Side-chain changes in a nanobody against a bacterial PD-(D/E)XK nuclease family protein

The target, a bacterial PD-(D/E)XK nuclease family protein or one domain of it: MDAVFADGDDWIVVDWKTGRVPGPGEMPAVSLQLAVYRYAWARVLSARLGRPVELHRVRAAFHYVRAGRTVEPADLPDAEEL

The starting nanobody: QVQLQESGGGLVQAGGSLRLSCAASGTISGIFYMGWYRQAPGKERELVAGIYSNGNPHYADSVKSRFTISRDNAKNTVYLQMNSLKPEDTAVYYCAANRILRGNTTYWGQGTQVTVSS

Predicted complex (target, then binder):
């Protein structure tokens, strides 16, 4: 489940998860999905606002509801790497 | 920093109701999620319910039909209406909040006791 929230002049995409927090070795694989969500939301926001929303203005994080933790992966791929 | 203040806990008979409140204060900009967790003696802390700042709620299966979470964004307060309480709901209930700002920190309240007697 994902949604976008305003954060001042920036945005954050949050993908909430019902499972346990992945270990460090698992994080790269799960982060690819988050990168796709981030890119898709930048495009949706641009359409909604009638102006370009640059990808660097859109952060993305997982929220693990059972653990009560938010994890923001450091180096998500940009649009060219997807 | 964010301060979370729980209230509304207490002793109630089985089948009764309680309403918990959690008010956030301090540096509250960027809170995107507030939730309730509970811990009974000898058990791990477990999710009860939570609500995102866009209004989307979620619930643990064990409480889904009996508990309702709501949010007053103007007061930065979430409420947990607990109906049809059972002895199994006895626990310390903790409020949690997650902020968007750098350092993605979870803030916790000190907890409020809910005791459901048979």
């Amino acid at each position: 489940m994902d949604a976008v929230f305003a954060d001042g002049d920036d945005w954050i995409v949050v993908d909430w998860k019902t499972g346990r927090v992945p270990g460090p070795g698992e994080m790269p694989a799960v982060s690819l999905q988050l990168a796709v969500y981030r890119y898709a939301w930048a495009r949706v926001l641009s359409a909604r606002l009638g102006r370009p929303v640059e990808l660097h203005r859109v952060r993305a994080a997982f929220h693990y509801v059972r653990a009560g933790r938010t994890v923001e992966p450091a180096d998500l791929p940009d649009a060219e790497e997807l | 920093q964010v301060q979370l203040q729980e209230s509304g806990g207490g002793l109630v008979q089985a089948g009764g109701s309680l309403r918990l409140s959690c008010a956030a204060s301090g540096t509250i900009s960027g809170i995107f999620y507030m939730g309730w967790y509970r811990q009974a003696p000898g058990k791990e802390r477990e999710l009860v319910a939570g609500i995102y700042s866009n209004g989307n709620p979620h619930y643990a299966d064990s409480v889904k039909s009996r508990f309702t979470i709501s949010r007053d964004n103007a007061k930065n307060t979430v409420y947990l209406q607990m109906n049809s309480l059972k002895p199994e709901d006895t626990a310390v209930y903790y409020c949690a909040a997650n902020r968007i700002l750098r350092g993605n920190t979870t803030y916790w309240g000190q907890g409020t006791q809910v005791t459901v007697s048979s």

The site lies largely on the target's strands, where Phe5, Ile12, Val14 and Trp16 offer nonpolar surface beside His63 and Thr70. Asp7, Arg59 and Glu72 add charge, and Val65 sits in a loop. The nanobody meets this surface with its three binding loops, CDR1 to CDR3, and with framework residues Tyr37 and Leu47. Numbering is sequential along each chain and follows no antibody scheme. All structures and effects on binding here are computed, and none has been tested by experiment.

The first trial puts leucine in place of the binder's Tyr33, aspartate in place of Asn56 and methionine in place of Ile100. For this combination, predicted binding is far lower. Tyr33 in CDR1 had rested on the target's His63, Asn56 in CDR2 had grazed Trp16, and Ile100 in CDR3 had packed against Phe5, Asp7 and Ile12. The variant has no reliable pose, and the loss cannot be assigned to one change.

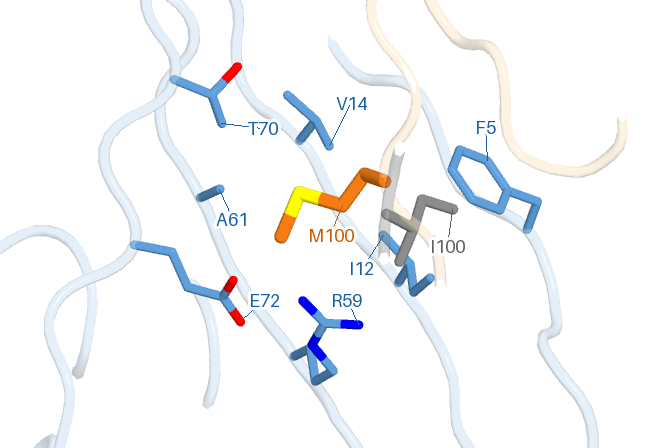
Methionine in place of Ile100 near Phe5, Ile12 and Arg59, with the old side chain gray, the new one orange and target residues blue. In every panel, a dashed line is a polar contact in that particular model; a bond that most other predictions lack is treated as absent in the text.

Aspartate in place of the binder's Asn56, tried alone, makes predicted binding essentially no different. Both side chains only brush the target's Trp16, so this peripheral position seems to accept a charge. The earlier loss therefore probably involves position 33 or 100.

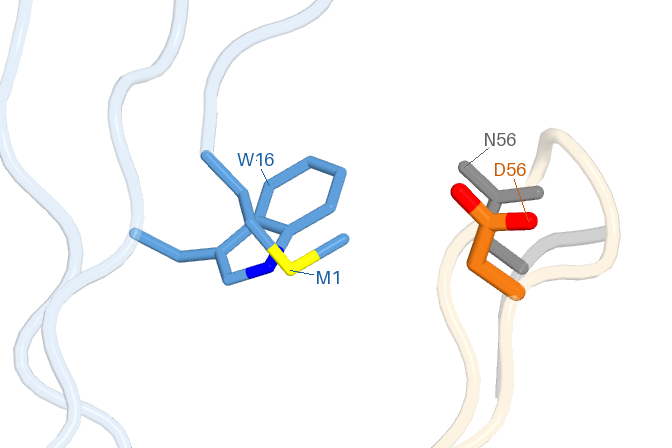
Aspartate in place of Asn56, near the target's Met1 and Trp16.

With threonine in place of Asn98 in the binder's CDR3, the prediction is worse. Asparagine had hydrogen-bonded to the target's His63 and Thr70. The shorter threonine may fail to bridge them in this setting, though the variant's placement is too uncertain to tell.

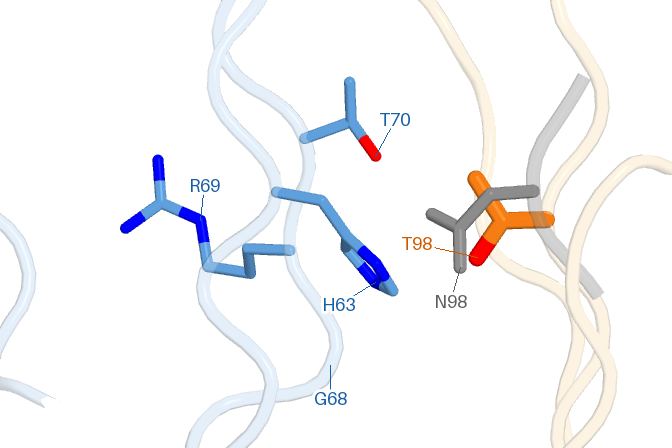
Threonine in place of Asn98, near the target's His63 and Thr70.

It seems that leucine in place of both Tyr33 and Tyr52, with isoleucine in place of Asn98, is unfavorable to predicted binding. All three original binder residues touch the target's His63, with Tyr52 and Asn98 forming hydrogen bonds that aliphatic side chains cannot make. No dependable pose emerges to separate their effects.

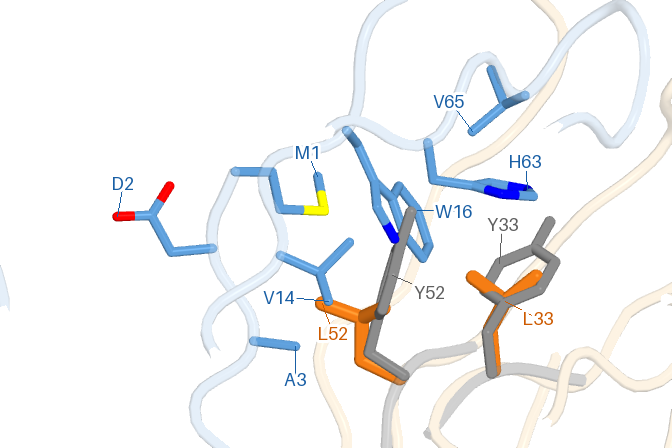
Leucines in place of Tyr52 and Tyr33, near the target's Trp16, His63 and Val65.

For glutamine in place of the binder's Thr106, modeled binding is lower. This CDR3 threonine had hydrogen-bonded to the backbone of the target's Gly68. A longer, more flexible side chain plausibly fits that close approach poorly, but its position cannot be established.

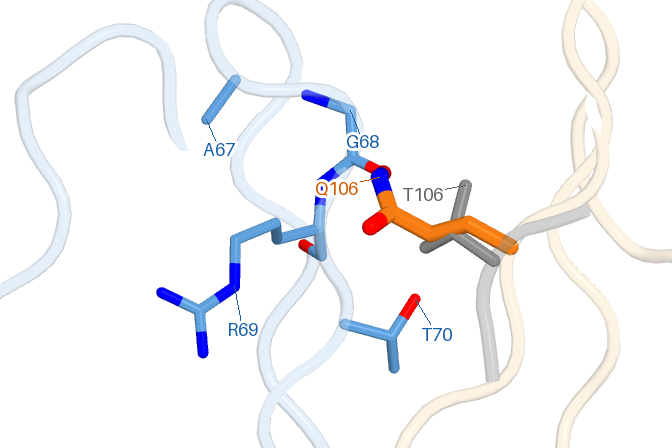
Glutamine in place of Thr106, near the target's Gly68 and Arg69.

Valine in place of Tyr33, asparagine in place of Ile100 and glutamine in place of Thr106 together make predicted binding far weaker, with no settled pose. The drop exceeds that for glutamine alone. Removing the binder's ring from the target's His63, or bringing a polar amide to Phe5 and Ile12, could account for the difference.

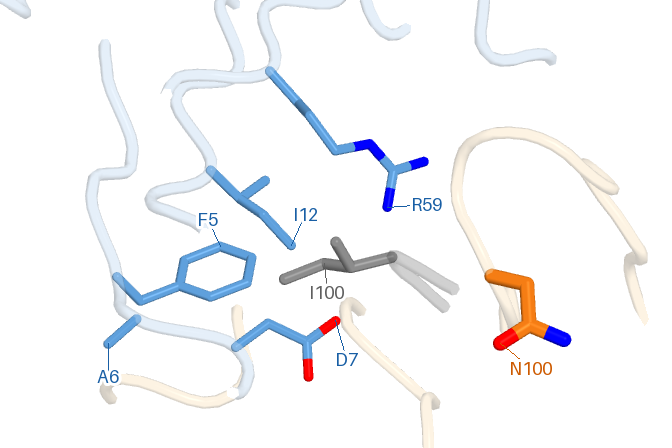
Asparagine in place of Ile100, near the target's Phe5, Asp7 and Ile12.

With glutamate alone in place of the binder's Tyr33, the forecast is far worse. The complex can no longer be placed with confidence. A likely reason is that a carboxylate, costly to strip of water, is a poor substitute for an aromatic face against the target's His63.

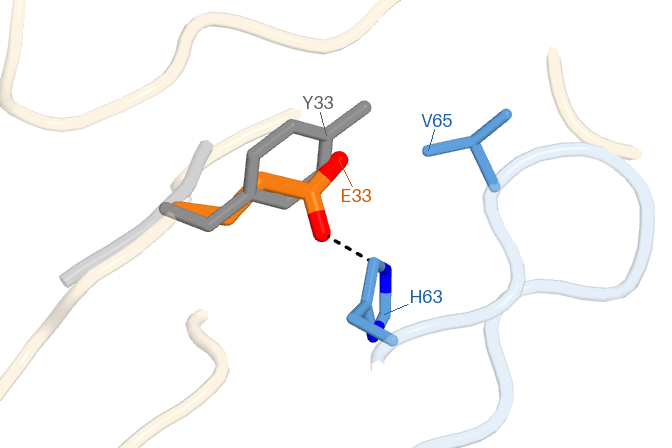
Glutamate in place of Tyr33, near the target's His63 and Val65.

It seems that histidine in place of Phe32, glutamate in place of Tyr33 and tryptophan in place of Ile100 are jointly very unfavorable to predicted binding. The binder's Phe32 had covered the target's Phe5, Val14 and His63. Histidine is more polar and tryptophan much bulkier than the residues they replace, but glutamate alone already causes a large loss, and no trustworthy pose helps to judge them.

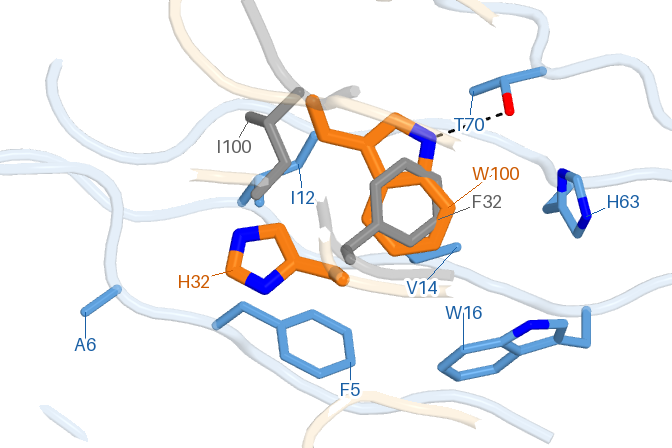
Tryptophan in place of Ile100 and histidine in place of Phe32, near the target's Phe5, Val14 and His63.

For lysine in place of Tyr52, proline in place of Leu101 and tyrosine in place of Asn104, computed binding is about steady. The binder's Lys52 gives up the hydrogen bond to the target's His63, stays on Trp16 and forms a salt bridge with Asp2. Tyr104 trades a hydrogen bond to Glu72 for packing across Ala61, Thr70 and Glu72, while proline, like leucine, hardly reaches Arg59. Gains and losses may cancel, and the starting nanobody remains the best design so far.

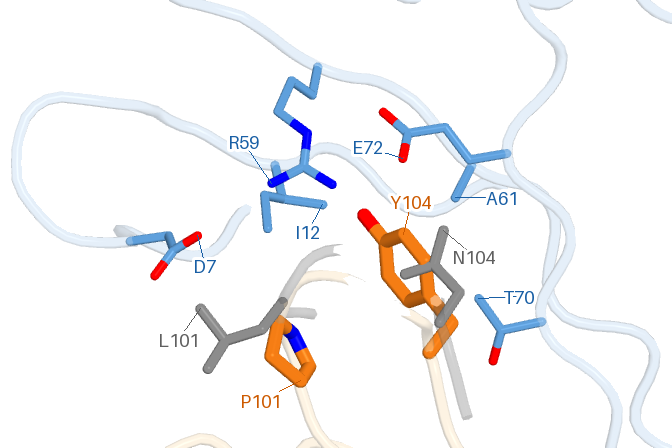
Tyrosine in place of Asn104 and proline in place of Leu101, near the target's Arg59, Thr70 and Glu72.

Leucine in place of Phe32, with threonine in place of Asn98, makes predicted binding stronger, and both are carried forward. The binder's Leu32 keeps only the contact with the target's Phe5, and Thr98 merely skims His63 and Thr70. Meanwhile, the binder's Tyr52 and Ile100 reach Val14. Since threonine alone was detrimental, leucine appears to make the difference, perhaps by letting its neighbors settle differently on the strands.

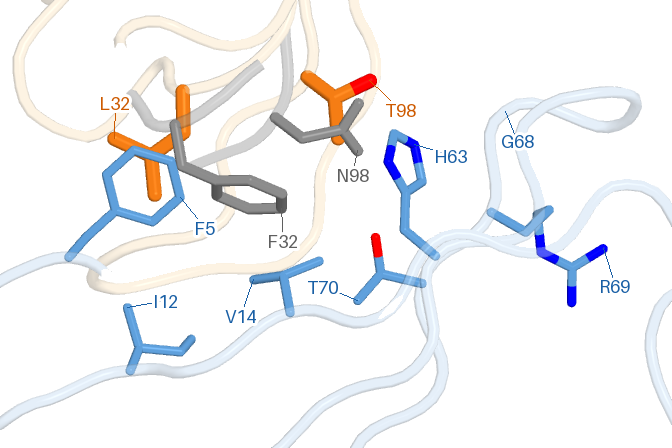
Leucine in place of Phe32 and threonine in place of Asn98, near the target's Phe5, Val14 and His63.

With asparagine in place of the binder's Thr106, the prediction is far worse, and the pose is unresolved. Both amides tried here have now fared poorly. Polarity alone is evidently insufficient, and threonine's compact, branched shape may be what suits the backbone at the target's Gly68.

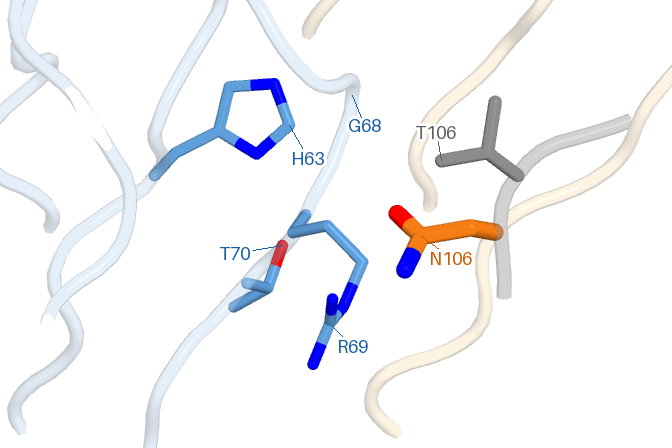
Asparagine in place of Thr106, near the target's Gly68 and Thr70.

It seems that phenylalanine in place of Ser53 and asparagine in place of Leu101, when placed in the best design so far, are strongly unfavorable to modeled binding. The binder's Ser53 had lain just within reach of the target's Phe5, and Leu101 had by now packed on Asp7 and Ile12. Crowding by the ring or loss of nonpolar cover could be responsible, but there is no credible pose to consult.

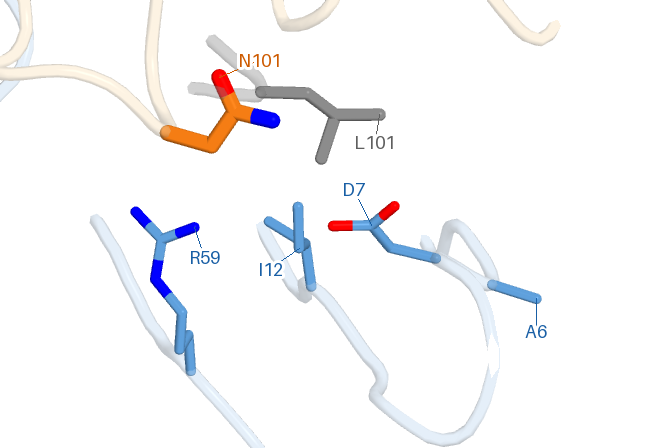
Asparagine in place of Leu101, near the target's Asp7 and Ile12.

For alanine in place of the binder's Thr98, predicted binding is higher, and the change is kept. Alanine scarcely meets the target's His63, but the binder's Leu32 and Tyr33 gain packing on Trp16. In the framework, Leu47 picks up Arg66 as Tyr37 loses some packing on that loop. The benefit seems to be indirect, through a shift in how the binder sits.

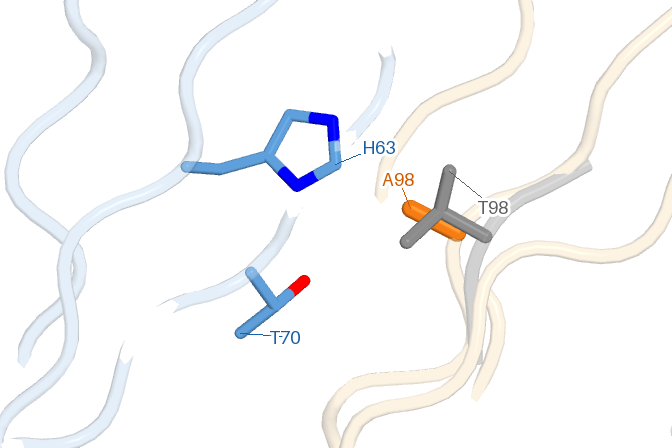
Alanine in place of Thr98, near the target's His63 and Thr70.

Phenylalanine in place of Tyr33, aspartate in place of Asn56 and valine in place of Ile100 make computed binding stronger, and all three are retained. The binder's Phe33 lies on the target's His63 and Val65, where tyrosine had lain on Trp16 and Val65. Val100 packs on Phe5, Ile12 and Val14 and forms a backbone hydrogen bond to Arg59, whereas isoleucine had shifted toward Trp16 and His63. The binder's Leu32 also gains Val14 and His63, while Asp56 stays peripheral. The slightly smaller nonpolar residues may fit together better, although neither is tested alone.

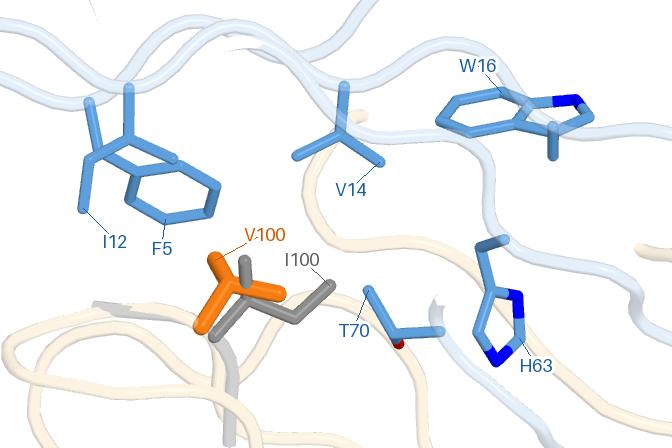
Valine in place of Ile100, near the target's Phe5, Ile12 and Val14.

With serine in place of Leu32 and threonine in place of Asn104, the forecast is far worse. The binder's Ser32 still meets the target's Phe5 and Trp16 but leaves Val14 and His63. Thr104 stays on Thr70 without the hydrogen bond to Glu72, and the binder's Tyr52 loses its hold on His63. Thinner cover of the nonpolar patch is a plausible cause, though the changes are not separated.

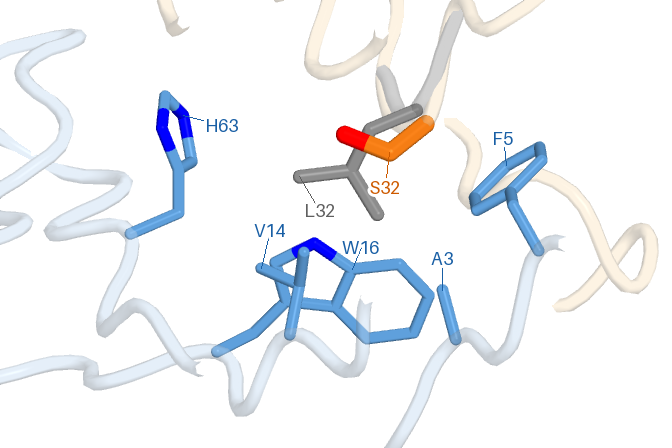
Serine in place of Leu32, near the target's Phe5, Val14, Trp16 and His63.

It seems that leucine in place of Ile31, glycine in place of Ser53 and aspartate in place of Asn54 are together highly unfavorable to predicted binding. The binder's Ile31 and Ser53 had only grazed the target's Phe5, while Asn54 had packed on Trp16. A charge against that ring or a looser CDR2 might be to blame, but the variant yields no firm pose.

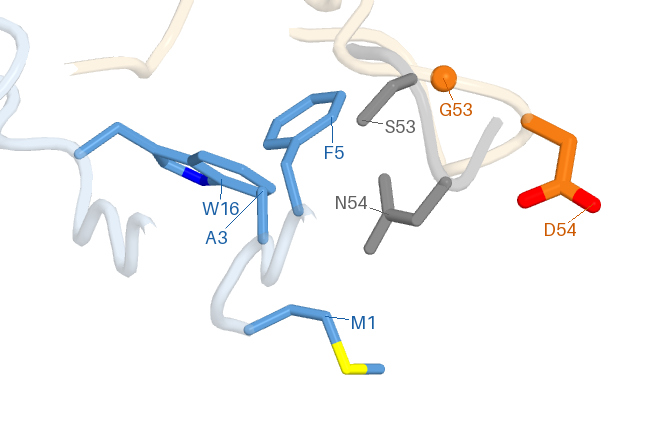
Aspartate in place of Asn54 and glycine in place of Ser53, laid onto the earlier design's pose near the target's Phe5 and Trp16.

For threonine in place of the binder's Ala98, modeled binding is about steady, so alanine stays. Threonine now packs on the target's His63 and hydrogen-bonds to it, yet brings no clear benefit. The same pair of residues ranked differently earlier, which suggests that this position depends on its neighbors.

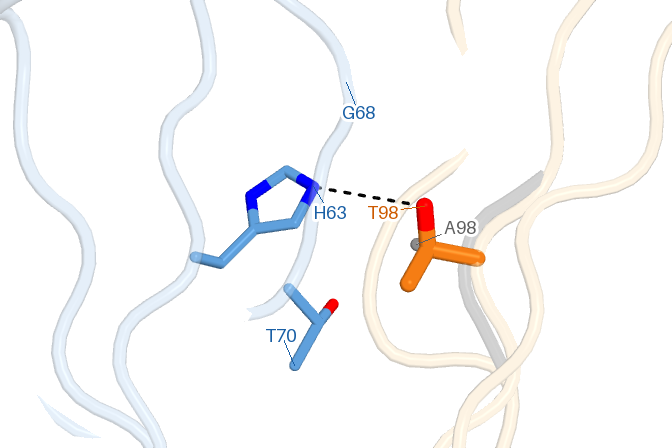
Threonine in place of Ala98, near the target's His63 and Thr70.

Aspartate in place of Ser29 in the binder's CDR1 makes predicted binding stronger, and it is kept. Neither residue has a lasting contact with the target, so direct contacts do not explain the gain.

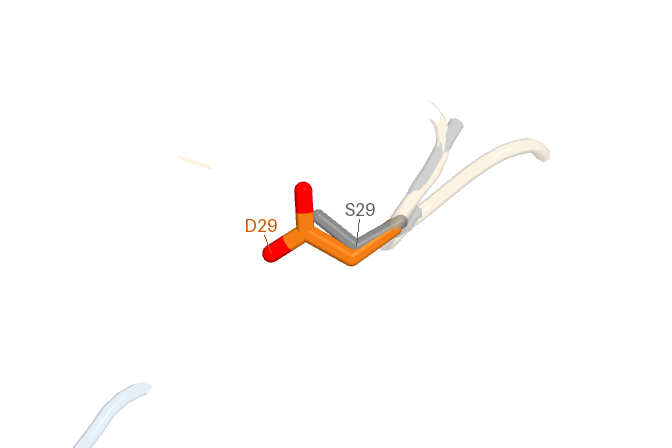
Aspartate in place of Ser29, with no target residue close enough to be drawn.

The best design overall carries Asp29, Leu32, Phe33, Asp56, Ala98 and Val100, and is predicted to bind far better than the start, with a confidently modeled interface.

Its sequence: QVQLQESGGGLVQAGGSLRLSCAASGTIDGILFMGWYRQAPGKERELVAGIYSNGDPHYADSVKSRFTISRDNAKNTVYLQMNSLKPEDTAVYYCAAARVLRGNTTYWGQGTQVTVSS

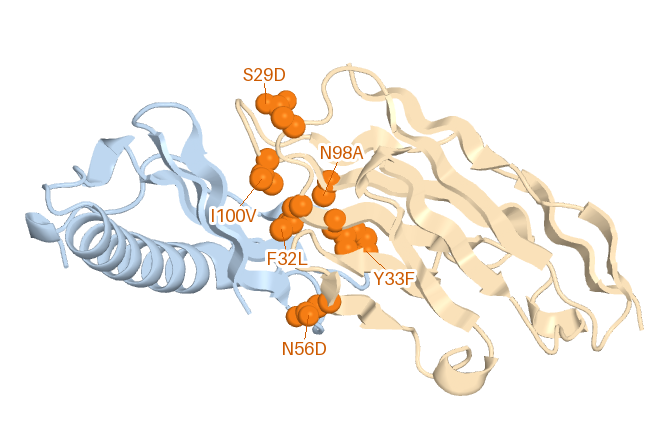
The final complex, with the target pale blue, the binder pale orange and side chains that differ from the start as orange spheres.

The predictions favor closely fitted nonpolar cover of the target's Phe5, Ile12, Val14, Trp16 and His63. In the binder, this means a medium aliphatic residue at position 32, an aromatic ring at 33 against His63 and Val65, and a compact branched residue at 100, whose backbone bonds to Arg59. The binder's Tyr52 adds packing and a hydrogen bond to His63, while Tyr37, Leu47 and His58 hold the target's Val65 loop. Along CDR3, Leu101 lies on the target's Phe5 and Asp7, Arg102 pairs with Asp7, and Asn104 rests on Thr70.

The models also favor threonine at binder position 106, alanine or threonine at 98 once the neighbors are adjusted, and aspartate at 29, with aspartate tolerated at 56. They argue against glutamate at 33 and against glutamine or asparagine at 106. Less certainly, because these changes came in groups, they discourage polar residues at 32 and 100, long or bulky ones at 100, and disturbance of Ser53 and Asn54. On this surface, predicted binding appears to depend more on how neighboring side chains fit together than on adding hydrogen bonds.